The target is an archaeal protein containing a CRM domain. Its binding site spans several strands, the neighbouring loops and part of a helix, and is rich in positively charged arginine and lysine.

Target sequence: MLEVWQCTSFWWRPKASSPSARWPTMSTIPQHILRQAKSRDFRPSVRIGKAGLSETVLEEIRQQLQSRDLVKIKVNKGLFEREQRGEVWNYLAENTGSTLVLQRGNIGVLWRR

The starting design, a 75-residue helical minibinder: GPEMPPLGDTPEKQESDRKGMAEYMAAYAKVMKENAGASKKTLVNKVEDALNDVMDKYEGFDYFYDYLMEEARNQ

Co-folded model of the target and the binder:
């Protein structure tokens, strides 16, 4: 069920009377973004501790995304159950206007788009 | 099977990579030994927990996580 080219770049064309896009848009992550997210030298710059998913943490992520395409986040051990991790990452992405592009357990990467 | 991640391109990165790899491999091997005969789901969950403990200890060494998780899923 997977399509071969789910990771294509968004392309905007000059306006025409036909508004339909010829290029995939949503959920597509460019390969250079995936490569950057997986980089061995890319270290977490936001840590989520016992204060949890506070507005302070969300604002920190938003601030970093103003100057960076990617923000790498580490969630401290034991804050959330294994079953909650997907929801935690989705919550972070939704509330910072970003896209989750990598999840490695308690580490994840958000992409500004 | 899964591909081994390449070592870094400087002696310093290669030494850091070997240390990180040794920590991940030790954690993986311990889980596999202690849970021989467990279900694939149980093994994968326990591997994930062990690798998260290594990542919590060693920031910046999470590149082997994908490799070992794929290895566990192929058990």
């Amino acid at each position: 069920m997977l399509e071969v080219w789910q990771c294509t770049s968004f392309w905007w064309r000059p306006k025409a009377s036909s508004p339909s896009a010829r290029w995939p848009t949503m959920s597509t992550i460019p390969q250079h973004i995936l490569r950057q997210a997986k980089s061995r030298d890319f270290r977490p710059s936001v840590r989520i501790g016992k204060a949890g998913l506070s507005e302070t943490v969300l604002e920190e992520i938003r601030q970093q995304l103003q100057s960076r395409d990617l923000v790498k986040i580490k969630v401290n051990k034991g804050l959330f159950e294994r079953e909650q991790r997907g929801e935690v990452w989705n919550y972070l992405a939704e509330n910072t206007g970003s896209t989750l592009v990598l999840q490695r357990g308690n580490i994840g990467v958000l992409w500004r788009r | 099977g899964p591909e081994m991640p390449p070592l870094g391109d400087t002696p310093e990165k290669q030494e850091s990579d070997r240390k990180g790899m040794a920590e991940y491999m030790a954690a993986y091997a311990k889980v596999m030994k202690e849970n021989a005969g467990a279900s694939k789901k149980t093994l994968v969950n326990k591997v994930e927990d062990a690798l998260n403990d290594v990542m919590d200890k060693y920031e910046g060494f999470d590149y082997f996580y994908d490799y070992l998780m794929e290895e566990a899923r192929n058990q």

Nothing was tested at the bench, so all structures and effects on binding below are a model's predictions. Each trial was compared with the parent sequence, the best design up to that point. Residues belong to the binder unless marked as the target's.

The first trial combined D62P, Y63W and E70N in helix 3. D62 had formed salt bridges with target K72 and R104, Y63 had rested against target R40, and E70 had no steady partner. The swaps were predicted to stabilize the complex and were kept. The binder shifted, with W63 still against target R40 and P62 against target I107. The salt bridges at position 62 vanished, as did some helix 2 contacts, so the interface does not readily explain the gain.

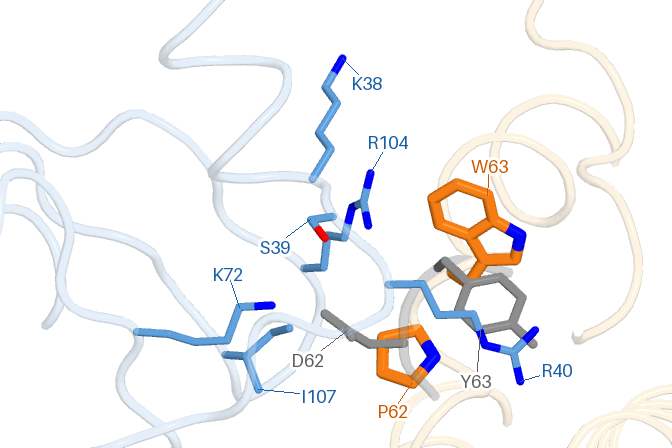
D62P and Y63W near target R40, K72, R104 and I107, with old side chains gray, new ones orange and target residues blue. Here and below, any dashes link polar atoms that lie close in one sampled model; the text goes by what most predictions agree on, which may be fewer bonds.

Next, D53E and E59R changed acids that paired with target K77 and R43, respectively. This was predicted to be very harmful, and the model could no longer place the binder reliably. Arginine at 59 was probably repelled by the basic surface, though the longer side chain at 53 may have contributed.

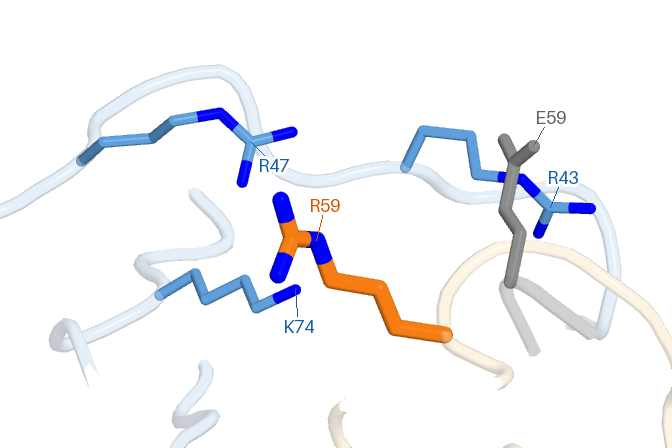
E59R beside target R43, R47 and K74.

Trial 3 made E15A, away from any steady contact, P62D, where proline touched target I107, and D66E, where aspartate paired with target R104. Predicted to stabilize the complex greatly, this variant became the parent sequence. In a shifted pose, the restored D62 again bridged to target K72 and R104, while E66 both paired with and lay along target R104. Surrounding that arginine with acids plausibly helped, although no swap was tested alone.

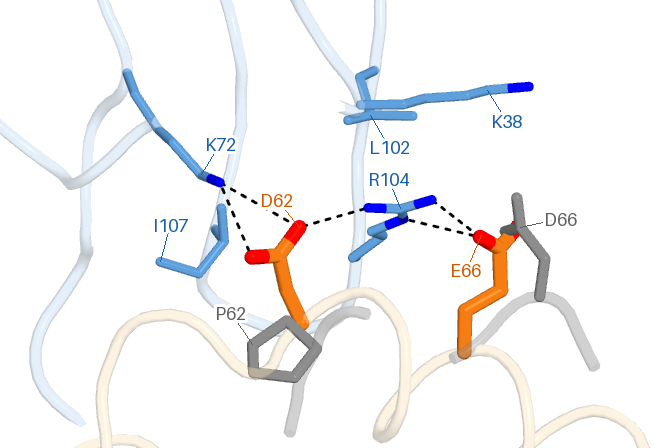
P62D and D66E with target K72, R104 and I107.

K13R and E66D preserved the charges of residues paired with target D41 and R104, respectively. The model predicted strong destabilization. The salt bridges survived, but Y65 lost its packing against target G105. Side-chain length and shape may therefore matter even when charge is unchanged.

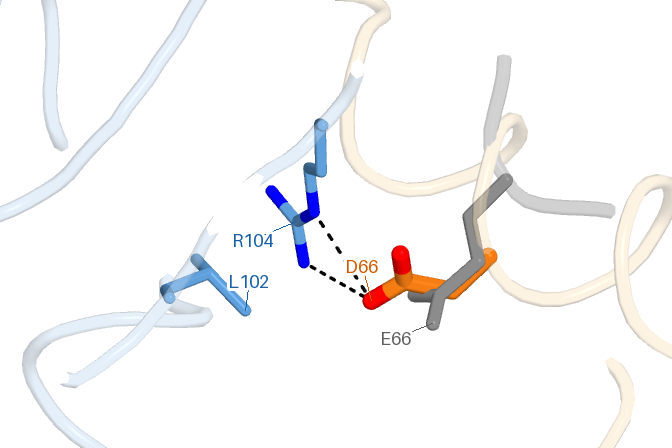
E66D next to target L102 and R104.

In trial 5, D49T replaced a partner of target R82 and R85, and E59R a residue that now touched target P44 and paired with target R47. Together they were predicted to destabilize the complex severely. No reliable pose emerged, probably because removing one negative charge and reversing another spoiled the match to the site.

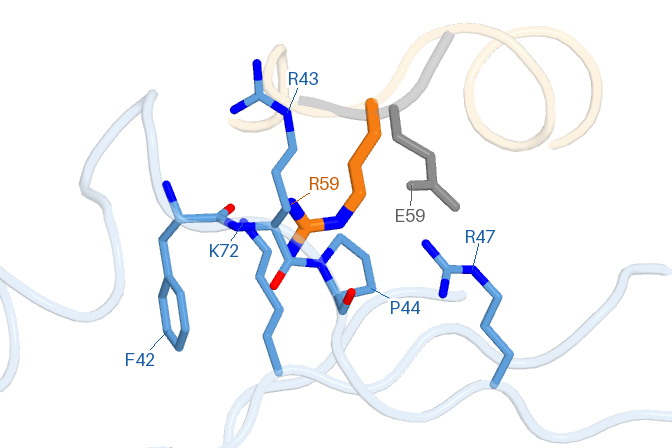
E59R among target R43, P44 and R47.

A29E, at a position without steady contact, was then tried with E66D, at the acid lying along target R104. The pair was predicted to be very harmful. D66 kept the salt bridge and E59 gained one to target K74, but Y65 again lost its packing on target G105, and N52 let go of target N106. The recurrence suggests that the shorter acid seated the binder less well against this target loop.

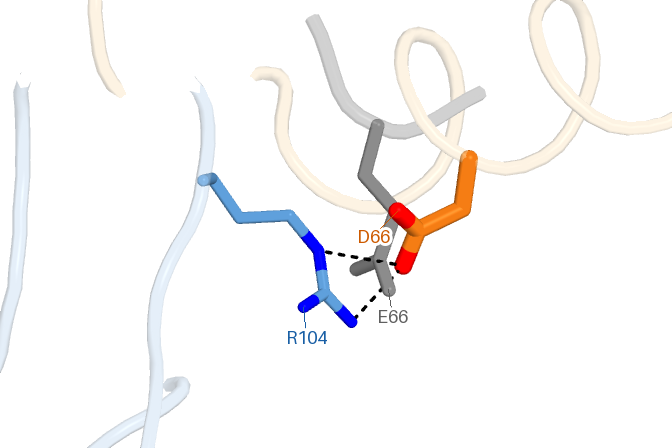
E66D and target R104.

Trial 7 introduced N52R and Y65T. N52 had hydrogen-bonded to the backbone of target N106, while Y65 did so at target G105 and also leaned on target R104. A large loss of stability was predicted, with no dependable pose. Arginine may have been too bulky and positive for this spot, and threonine too short to replace the ring.

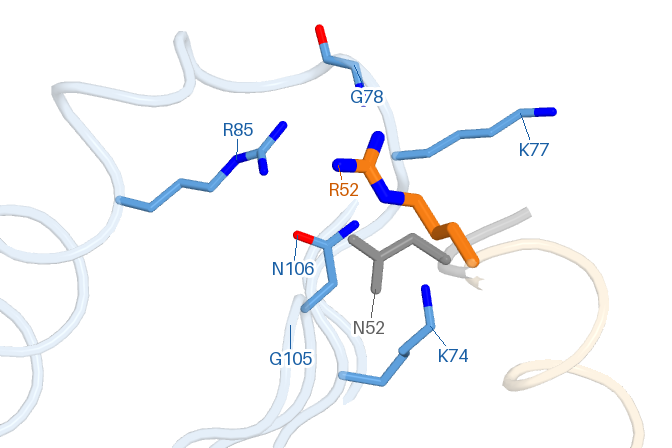
N52R near target K77, R85, G105 and N106.

D53N, D56Q and E66Y neutralized the partners of target K77, K74 and R104, respectively. These swaps were predicted to be highly harmful and left the binder's position uncertain. Amides and tyrosine can form hydrogen bonds, but presumably could not replace the attraction between opposite charges.

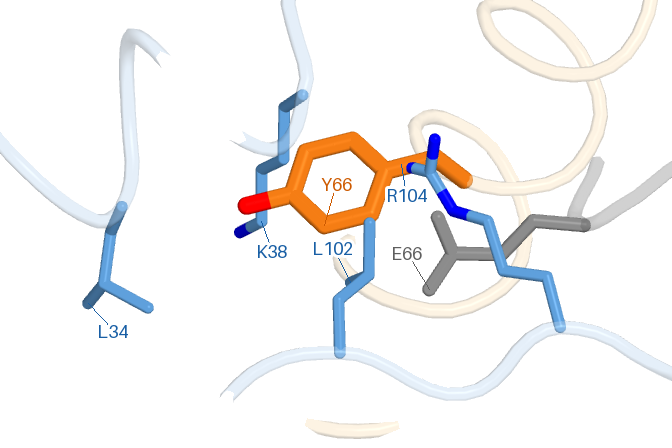
E66Y with target K38, L102 and R104.

In trial 9, L7Q altered a loop residue that grazed target R40, and E48Y an acid bridged to target R82 and R85. The complex was predicted to be far less stable, and no clear pose was found. Losing the acid seems the likelier cause, given how little L7 touched.

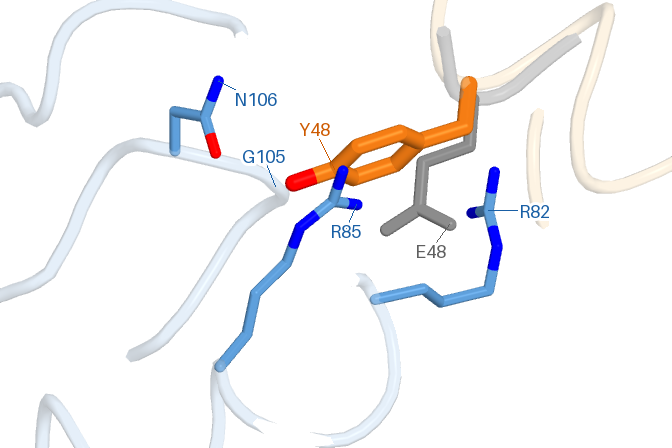
E48Y facing target R82 and R85.

E48V, D49P and Y65K followed, replacing the acids opposite target R82 and R85 and the ring against target R104 and G105. They were predicted to destabilize the complex greatly, leaving no trustworthy contacts to inspect. Beyond the lost charges, proline could have distorted helix 2, and lysine could have been repelled by target R104.

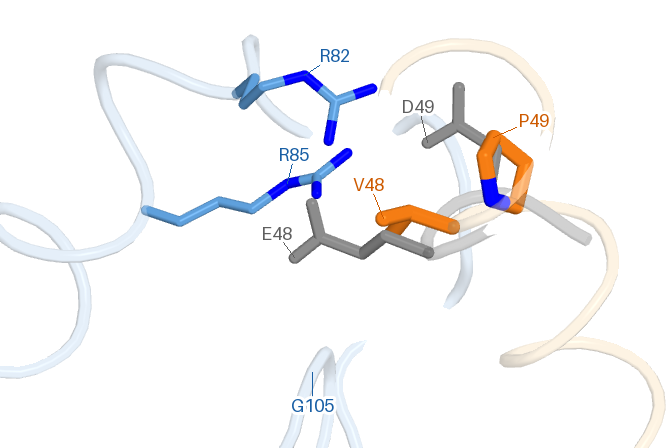
E48V and D49P near target R82, R85 and G105.

Trial 11 combined M55V, D56M and E66D. M55 had nestled against target K74 and I107, while D56 and E66 paired with target K74 and R104, respectively. The set was predicted to be very harmful. V55 touched only target I107, and M56 spread over target K74, N76, K77 and N106 without a salt bridge. E59 picked up target K74, while Y65 once more lost its packing on target G105. The new contacts apparently could not offset the losses.

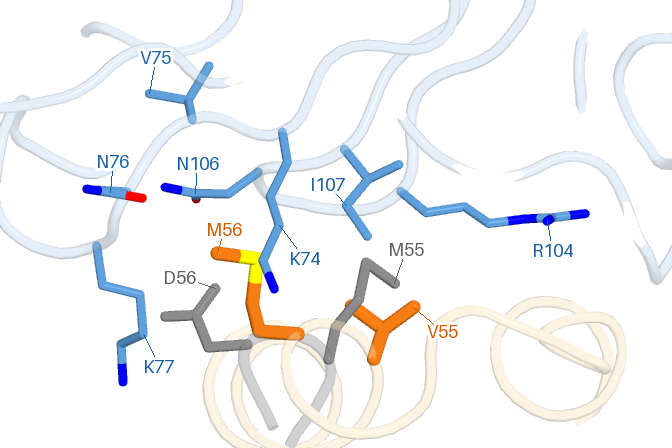
D56M and M55V among target K74, N76, K77, N106 and I107.

L7I and E48S revisited the leucine brushing target R40 and the glutamate paired with target R82 and R85. Strong destabilization was predicted, with no settled pose. Small serine thus fared like bulky tyrosine, pointing to the missing charge more than to size.

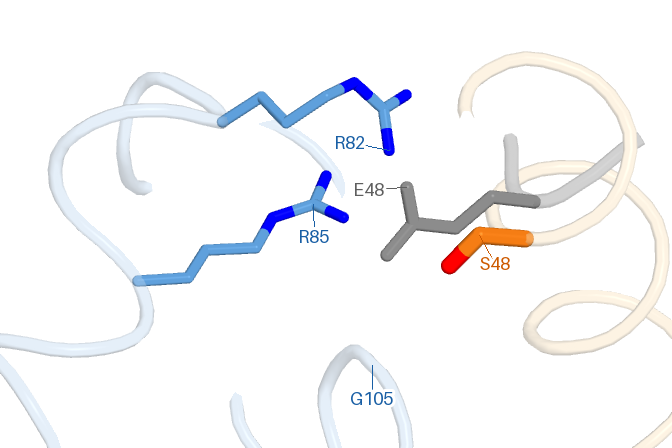
E48S beside target R82, R85 and G105.

In trial 13, N45L replaced a residue hydrogen-bonded to target R82, and E66F a partner of target R104. This was predicted to do substantial harm, and the binder could not be placed with confidence. Hydrophobic side chains were probably poor substitutes for polar groups facing these arginines.

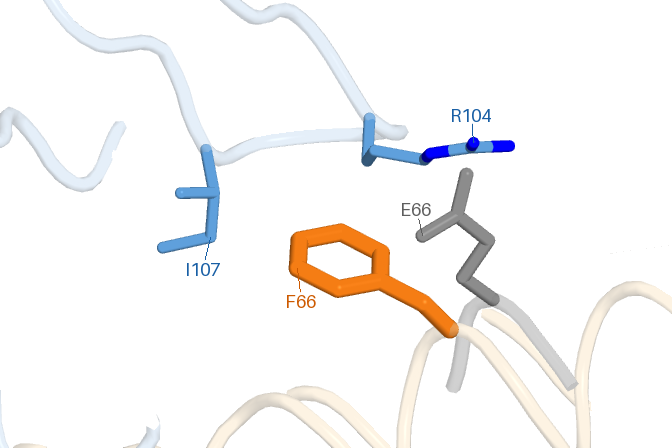
E66F with target R104 and I107.

M55R and G60Q changed the methionine against target K74 and I107 and a loop glycine that skimmed target R40 and R43. The model predicted a much less stable complex and gave no firm pose. A positive charge beside target K74 may be responsible, or the loop may have needed glycine's flexibility.

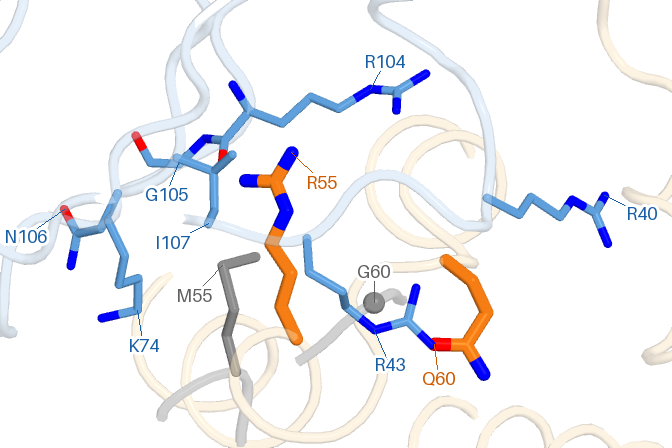
M55R and G60Q near target R40, R43, K74 and I107.

Trial 15 made P6E, where the backbone hydrogen-bonded to target R40, with E48V and E66A, at acids paired with target R82, R85 and R104. The combination was predicted to be severely harmful, and its pose was unresolved. An extra acid in the loop seemingly could not compensate for removing well-placed ones.

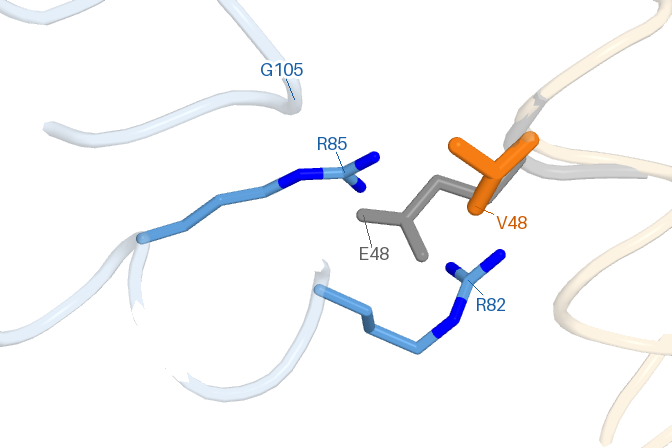
E48V opposite target R82 and R85.

N45E and E59M altered the asparagine bonded to target R82 and the glutamate touching target P44 and R47. They were predicted to destabilize the complex, though less drastically. E45 kept its packing and backbone bond to target R82 but lost the side-chain hydrogen bond, and M59 retained only target P44. The new acid formed no salt bridge, suggesting that charge needs suitable geometry to be useful.

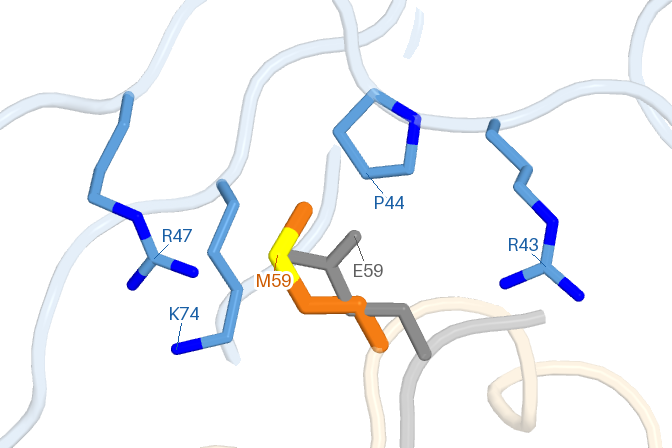
E59M among target R43, P44, R47 and K74.

In trial 17, V44I in helix 2 and L68A in helix 3 changed residues with no lasting target contact. They were predicted to be helpful and entered the parent sequence. Neither new residue engaged the target, but the pose shifted: E59 traded target R47 for R43, E48 lost target R85, and M55 left target I107. These contacts do not explain the gain, which might reflect repacking within the binder.

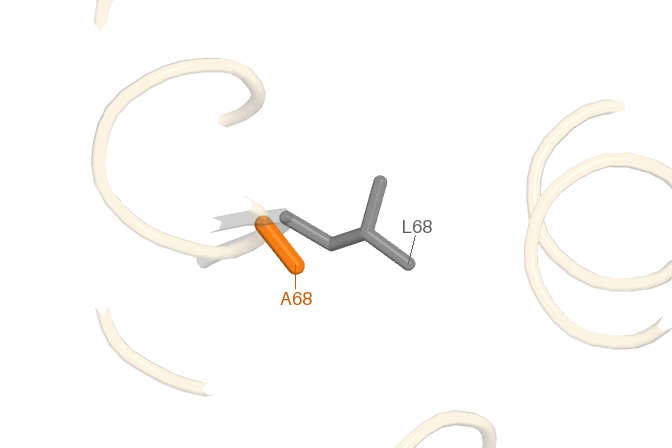
L68A, with no target residue close enough to draw.

G20A and Y28R, both in helix 1, also involved positions without a steady target partner. The pair was predicted to stabilize the complex and was carried forward. Both stayed out of the interface, while the binder shifted and D17 lost its salt bridge to target R40. Alanine favors helices more than glycine does, which may have helped, but the contacts offer no explanation.

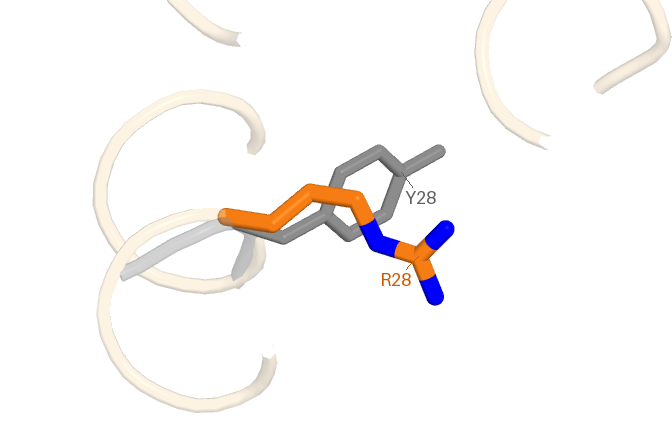
Y28R, with no target residue near enough to show.

That variant was the best overall, predicted to form a far more stable complex than the starting design, with a confidently modelled interface. It carried E15A, G20A, Y28R, V44I, Y63W, D66E, L68A and E70N.

Final sequence: GPEMPPLGDTPEKQASDRKAMAEYMAARAKVMKENAGASKKTLINKVEDALNDVMDKYEGFDWFYEYAMNEARNQ

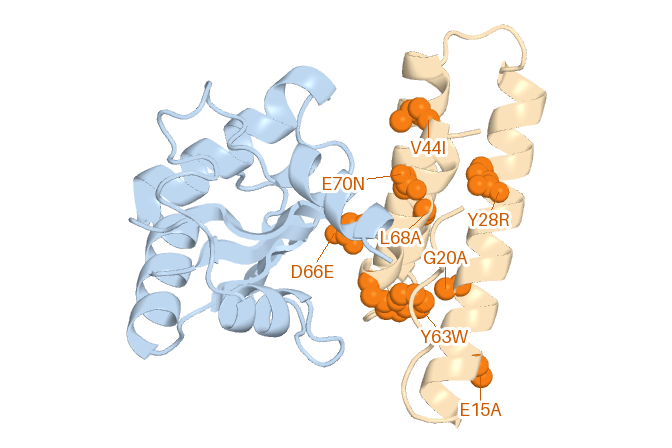
The whole final complex, with the target pale blue, the binder pale orange and side chains that differ from the start as orange spheres.

For this target, the predictions favor acids placed against its basic side chains: E48 and D49 at the target's R82 and R85 patch, D53 at target K77, D56 at target K74, E59 at target R43 or R47, and D62 and E66 around target R104. Glutamate appears preferable to aspartate at 66, while position 62 tolerated proline in one combination. Amides at 45 and 52 supply polar contacts, aromatic rings at 63 and 65 lie against target R40 and R104, and K13 complements target D41.

The predictions argue against removing the acids at 48, 49, 53, 56, 59 or 66, and against adding positive charge at 52, 55, 59 or 65, although these lessons all come from combined swaps. They favor preserving that charged face while exploring the helix positions that support it.